# Substitutions in a minibinder against an ANTAR domain-containing protein

The target is an ANTAR domain-containing protein from Streptomyces.

Target sequence: MAPEGDAVSDAEKPQTEMEQLRQALETRPVIDRAHGVLMATHGCTPGEAWEVLKTASQETNTKLRTVAEEVTETTQGEPLPSEVRKAIQTALASLGKL

Starting binder sequence: QSRAEELAEFYLREFGSVEKVIEKILEETAKRFGVDPPEMKADERAKRMLEKLIKEGASYDVLEGFGLAAAVRYKRELEQ

All structures and binding effects here are model predictions, and experiments might show otherwise.

## 1. Phe33Ile + Val62Met

Phe33Ile + Val62Met pushes predicted binding sharply upward. In the binder's second helix, Ile33 rests against target Thr75, as phenylalanine did. In its fifth helix, Val62 touches target Asp32 and Met39, whereas Met62 touches Asp32 and His35. The longer, flexible side chain may fit this surface better, but either substitution could account for the gain. Both enter the baseline, the best design so far, on which the next step builds.

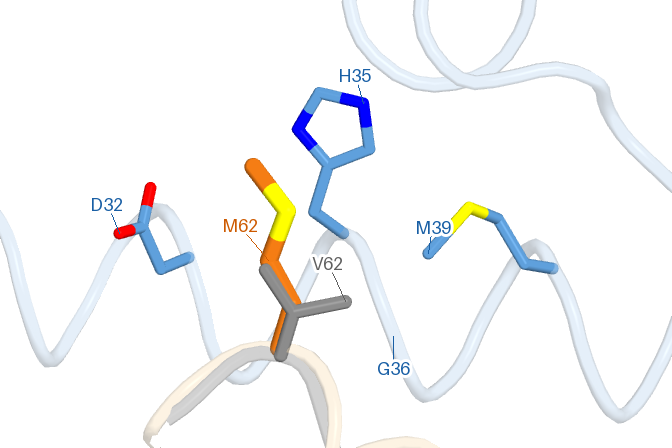
Val62Met beside target Asp32, His35, Gly36 and Met39, with the old side chain gray, the new one orange and target residues blue. Each close-up shows one of several predicted models, with close polar atoms joined by dashes; the text follows the consensus of the predictions, so the two can differ.

## 2. Leu68Phe

Between Leu68Phe and the baseline, the predicted advantage lies heavily with the baseline, which stays. Both side chains reach target Thr75 from the binder's fifth helix, so the contacts do not explain the loss. A rigid aromatic ring may fit poorly in a space that suits leucine.

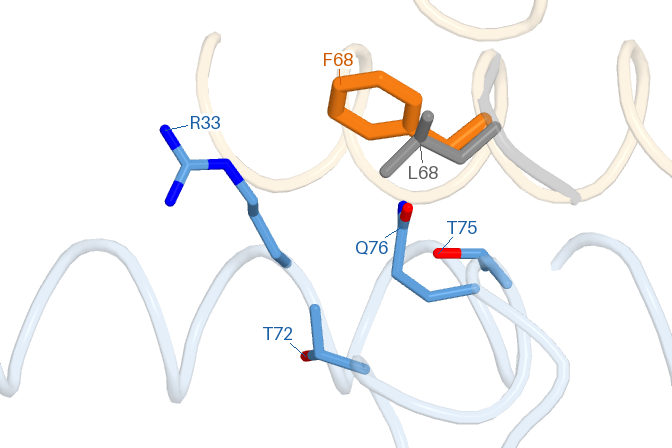
Leu68Phe with target Arg33, Thr72, Thr75 and Gln76.

## 3. Asp61Ala

The effect of Asp61Ala on predicted binding is positive. Asp61, in the binder's fifth helix, forms a salt bridge with target Arg33 but also lies close to the negative charge of target Asp32. Alanine removes both interactions while keeping the contact with target Pro29. Relief from repulsion appears to be worth more than the salt bridge, and Ala61 is carried forward.

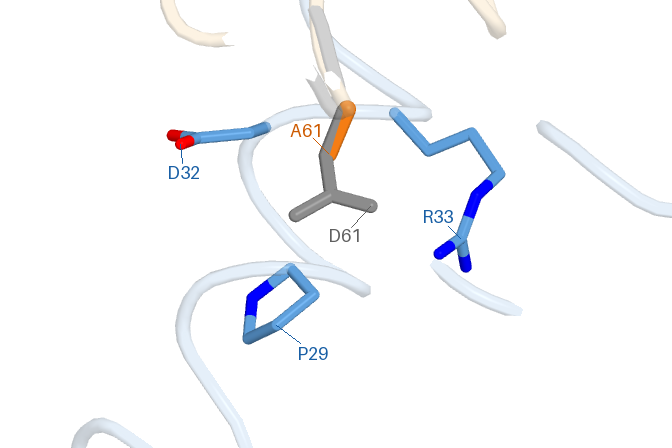
Asp61Ala with target Pro29, Asp32 and Arg33.

## 4. Met62Ser + Phe66Asn

Carrying Met62Ser + Phe66Asn, the binder is expected to attach far less firmly. In the baseline, its Met62 lies against target Asp32, His35 and Met39, while its Phe66, one helical turn along, covers target Gly36, Met39 and Ala40. The variant cannot be placed reliably on the target. Two smaller, polar side chains probably give up too much packing surface, and neither is kept.

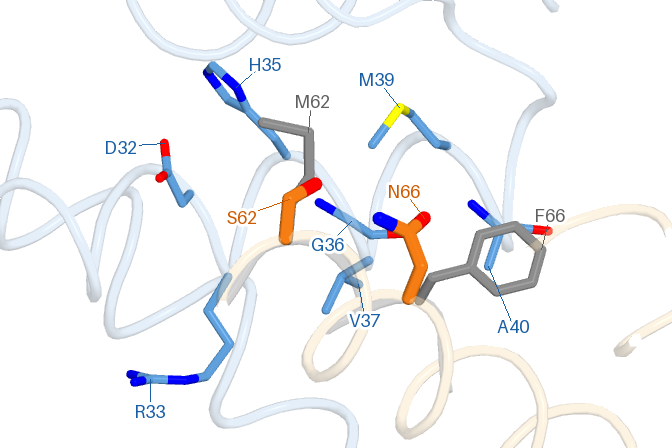
Met62Ser + Phe66Asn laid onto the earlier design's pose, near target Asp32, His35, Gly36, Met39 and Ala40.

## 5. Glu64Gly

With Glu64Gly, modelled binding deteriorates relative to the baseline. The binder's fifth helix loses its salt bridge to target Arg33, and glycine makes no lasting contact in its place. Binder Ile33 also loses touch with target Thr75. Both the missing charge pair and glycine's tendency to loosen helices may contribute, and the baseline keeps Glu64.

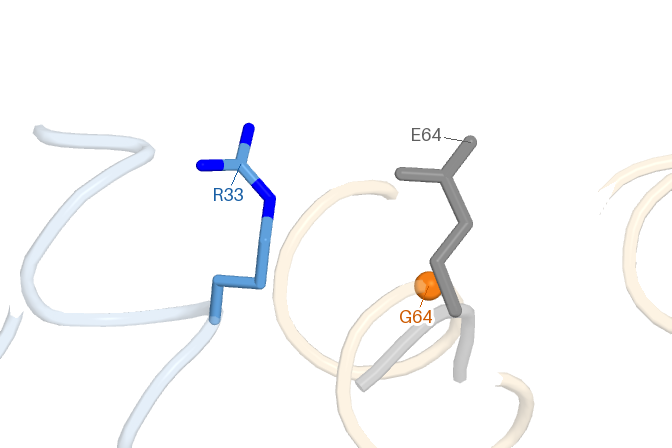
Glu64Gly with target Arg33.

## 6. Ile33Gln + Ala61Asp

The Ile33Gln + Ala61Asp variant has diminished predicted binding. Binder position 33 trades packing against target Thr75 for a hydrogen bond to that residue's backbone. Binder Asp61 recovers its salt bridge to target Arg33, along with its closeness to target Asp32. Step 3 suggests that the aspartate could explain the loss alone, so glutamine's effect remains uncertain. The baseline stands.

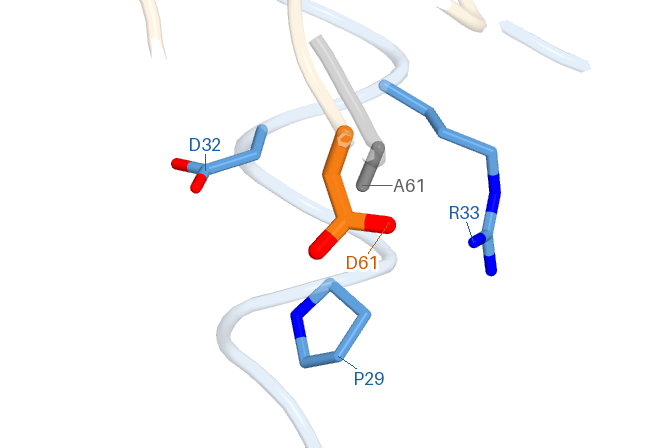
Ala61Asp with target Pro29, Asp32 and Arg33.

## 7. Met49Arg + Met62Arg

Met49Arg + Met62Arg moves computed binding upward. Binder Arg62 preserves methionine's packing against target Asp32, His35 and Met39, and adds a salt bridge to Asp32 and a hydrogen bond to His35. Arginine plausibly suits this site because its long stem can pack while its positive tip meets the acid.

In the binder's fourth helix, Arg49 grazes target Met39, where Met49 had no stable contact. In its first helix, Phe10 and Glu14 gain contacts with target Arg22 and Met18, respectively. The credit cannot be divided between the substitutions, and both join the baseline.

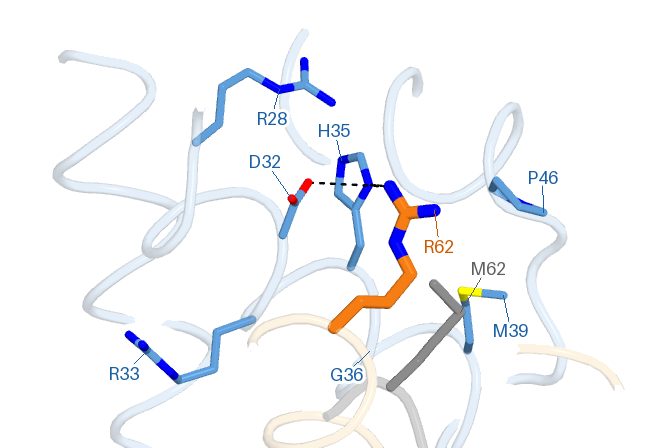
Met62Arg among target residues including Asp32, His35, Gly36 and Met39.

## 8. Ile33Val + Leu68Val

Set against Ile33Val + Leu68Val, the baseline holds a large predicted advantage and is retained. Each substitution shortens a binder side chain that touches target Thr75. Binder Val68 still reaches it, but Val33 does not, and binder Phe10 loses a contact with target Leu25. Hydrophobic character alone seems insufficient here without enough reach.

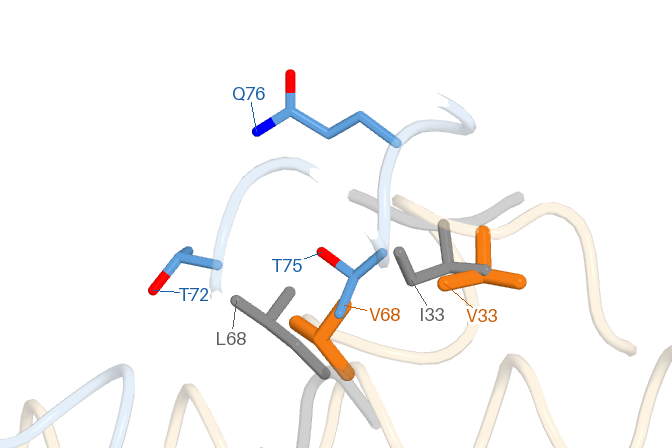
Ile33Val + Leu68Val with target Thr72, Thr75 and Gln76.

## 9. Glu14Gly + Phe66Trp

The effect of Glu14Gly + Phe66Trp on predicted binding is about neutral. Binder Trp66 covers target Gly36, Met39 and Ala40, just as phenylalanine does. Binder position 14 gives up target Met18, and binder Leu53 gives up target Met39. The patch apparently accepts a larger ring, although opposing effects of the two substitutions could be cancelling. Neither is adopted.

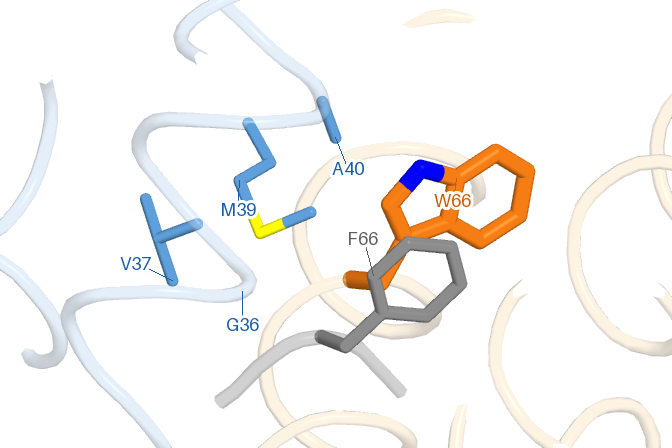
Phe66Trp with target Gly36, Val37, Met39 and Ala40.

## 10. Phe66Leu + Ala69Met

With Phe66Leu + Ala69Met in its fifth helix, the binder is predicted to hold much less firmly. Its Leu66 retains only target Ala40, while its Met69 adds target Ala40 and Thr75 to alanine's contact with target Val37. Binder Leu68 gains target Arg33, but binder Phe10, Glu14 and Leu53 lose target Leu21, Met18 and Met39, respectively.

These scattered changes suggest that removing the ring, adding bulk next to it, or both, alters how the binder sits. The baseline is unchanged.

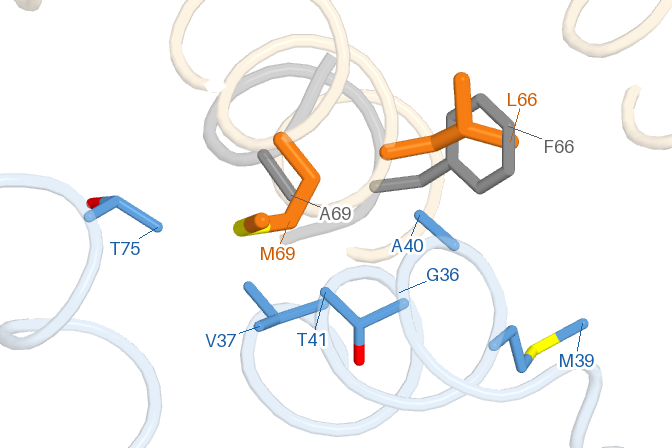
Phe66Leu + Ala69Met with target Gly36, Val37, Met39, Ala40, Thr41 and Thr75.

## 11. Phe10Arg + Glu64Asn

Under Phe10Arg + Glu64Asn, computed binding falls below the baseline. Binder Phe10 lies against target Leu21, Arg22 and Leu25, whereas Arg10 finds no steady partner, perhaps because a positive charge suits this hydrophobic and basic patch poorly. Binder Asn64 replaces the salt bridge to target Arg33 with a hydrogen bond. Binder Leu7 and Glu14 also lose target Leu25 and Met18, although binder Arg32 gains a hydrogen bond to target Gln76. Either substitution could be responsible, and both are dropped.

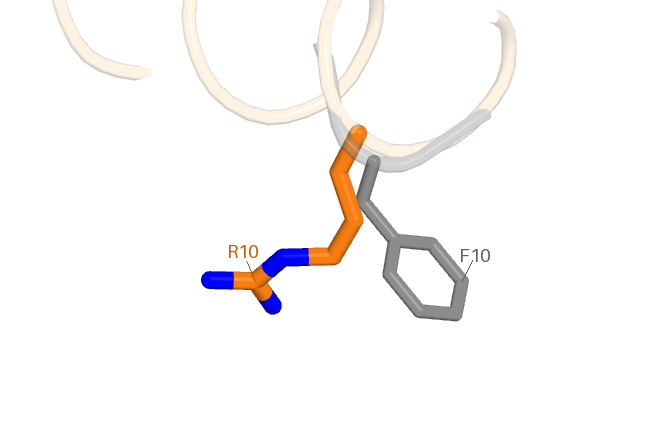
Phe10Arg, with the old binder laid onto the new pose and no target residue close enough to be drawn.

## 12. Tyr60Asp + Gly65Tyr

In the Tyr60Asp + Gly65Tyr variant, predicted binding is greatly diminished. In the baseline's fifth helix, Tyr60 leans on target Arg22, and Gly65 just brushes target Arg33, Gly36 and Val37. No dependable arrangement of the complex emerges for the variant. Tyrosine may be too large where glycine allows close approach, though losing the ring at binder position 60 could also matter. The baseline remains.

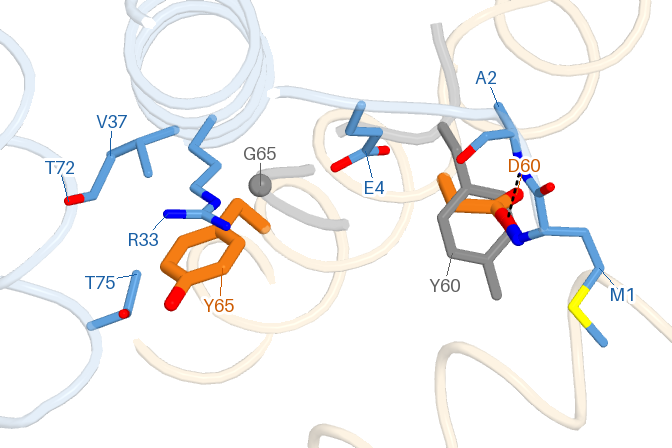
Tyr60Asp + Gly65Tyr with target residues including Arg33, Val37, Thr72 and Thr75.

## 13. Arg62Gly + Phe66Met

Arg62Gly + Phe66Met drives modelled binding steeply downward. The binder loses both the side chain that pairs with target Asp32 and His35 and the ring that covers target Gly36, Met39 and Ala40. Its position on the target becomes uncertain, so no new contacts can be assigned. As in step 4, these two positions appear important as a pair, and the variant is set aside.

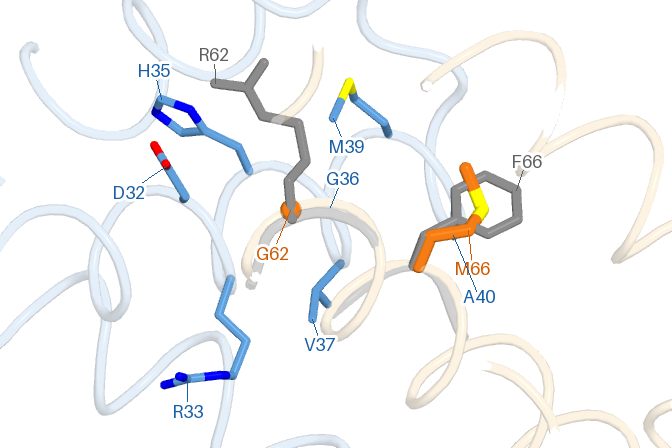
Arg62Gly + Phe66Met with target residues including Asp32, His35, Gly36, Met39 and Ala40.

## 14. Arg3Phe + Phe10Leu

Comparing Arg3Phe + Phe10Leu with the baseline, the prediction favors the baseline. In the binder's first helix, Arg3 only skims target Leu25 and Thr27, while Phe10 rests on target Leu21, Arg22 and Leu25. Neither replacement keeps a stable contact, and binder Leu7 and Glu14 again lose target Leu25 and Met18. The resemblance to step 11 suggests that the ring helps seat this helix, although neither step isolates it. The pair is not kept.

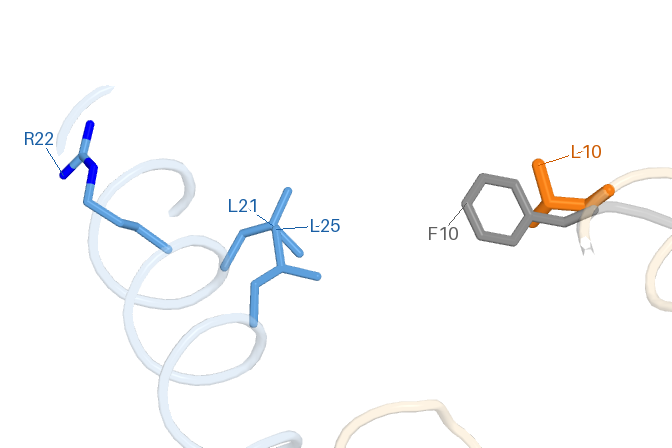
Phe10Leu with target Leu21, Arg22 and Leu25.

## 15. Val21Leu + Val72Ala

Val21Leu + Val72Ala has a positive effect on predicted binding. Position 21, in the binder's second helix, has no steady target contact before or after. Position 72, in its fifth helix, touches target Thr75 in both forms. The contacts thus leave the gain unexplained, though better packing within the binder or a closer fit around the threonine is conceivable. Both substitutions pass into the baseline.

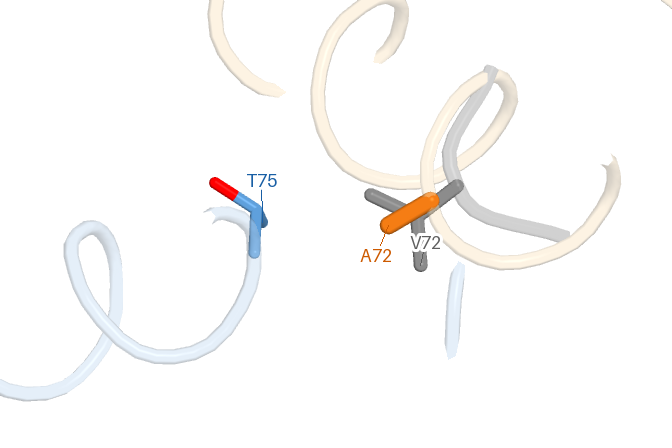
Val72Ala with target Thr75.

## 16. Ile33Gln + Leu68Lys

Bearing Ile33Gln + Leu68Lys, the binder is expected to attach far more weakly. In the baseline, its Ile33 meets target Thr75 and Gln76, and its Leu68 meets the same threonine. The variant has no reliable placement. Polar and charged groups probably disrupt this nonpolar packing, and the substitutions are discarded.

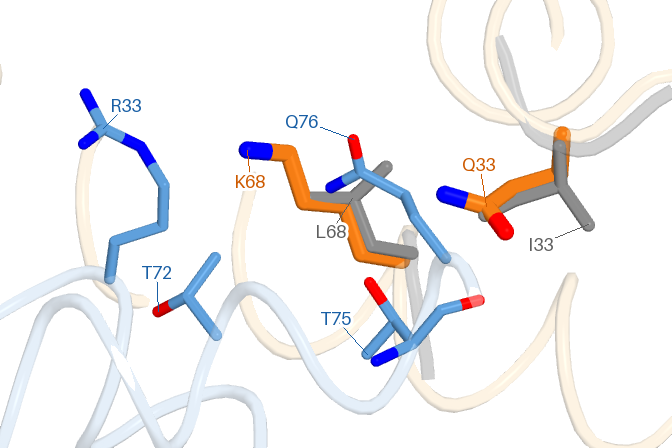
Ile33Gln + Leu68Lys laid onto the earlier design's pose, near target Arg33, Thr72, Thr75 and Gln76.

## The resulting design

The best design overall comes from step 15. It differs from the start by Val21Leu + Phe33Ile + Met49Arg + Asp61Ala + Val62Arg + Val72Ala and is predicted to bind far better, with a confidently modelled interface.

Final binder sequence: QSRAEELAEFYLREFGSVEKLIEKILEETAKRIGVDPPEMKADERAKRRLEKLIKEGASYARLEGFGLAAAARYKRELEQ

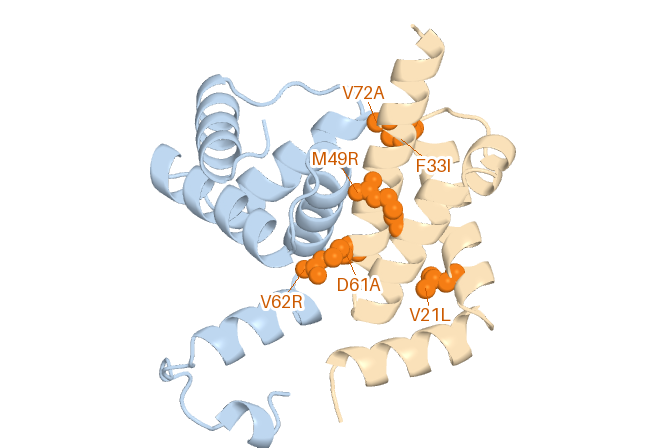
The whole final complex, with the target pale blue, the binder pale orange and side chains that differ from the start as orange spheres.

## What this target wants from a binder

The predictions favor an interface carried by the binder's fifth helix, with charges matched to the target's adjacent Asp32 and Arg33. Binder Arg62 pairs with the acid, which also accepts a hydrogen bond from binder Ser59, and binder Glu64 pairs with the base. At binder position 61, close to both charges, alanine is preferred to aspartate.

Over target Gly36, Met39 and Ala40, the favored designs place an aromatic ring at binder position 66, with binder Arg49 and Leu53 also engaging the methionine. They keep binder positions 65 and 69 small near target Val37, and surround target Thr75 with the binder's aliphatic Ile33, Leu68 and Ala72. Binder Phe10 may be worth keeping, although its contacts do not persist in the final interface.

The predictions most directly disfavor Asp61, Gly64 and Phe68 in the binder, each assessed alone. Paired substitutions also argue against shrinking positions 62 and 66 together, adding bulk at 65 or 69, and making 33 and 68 both shorter or both polar.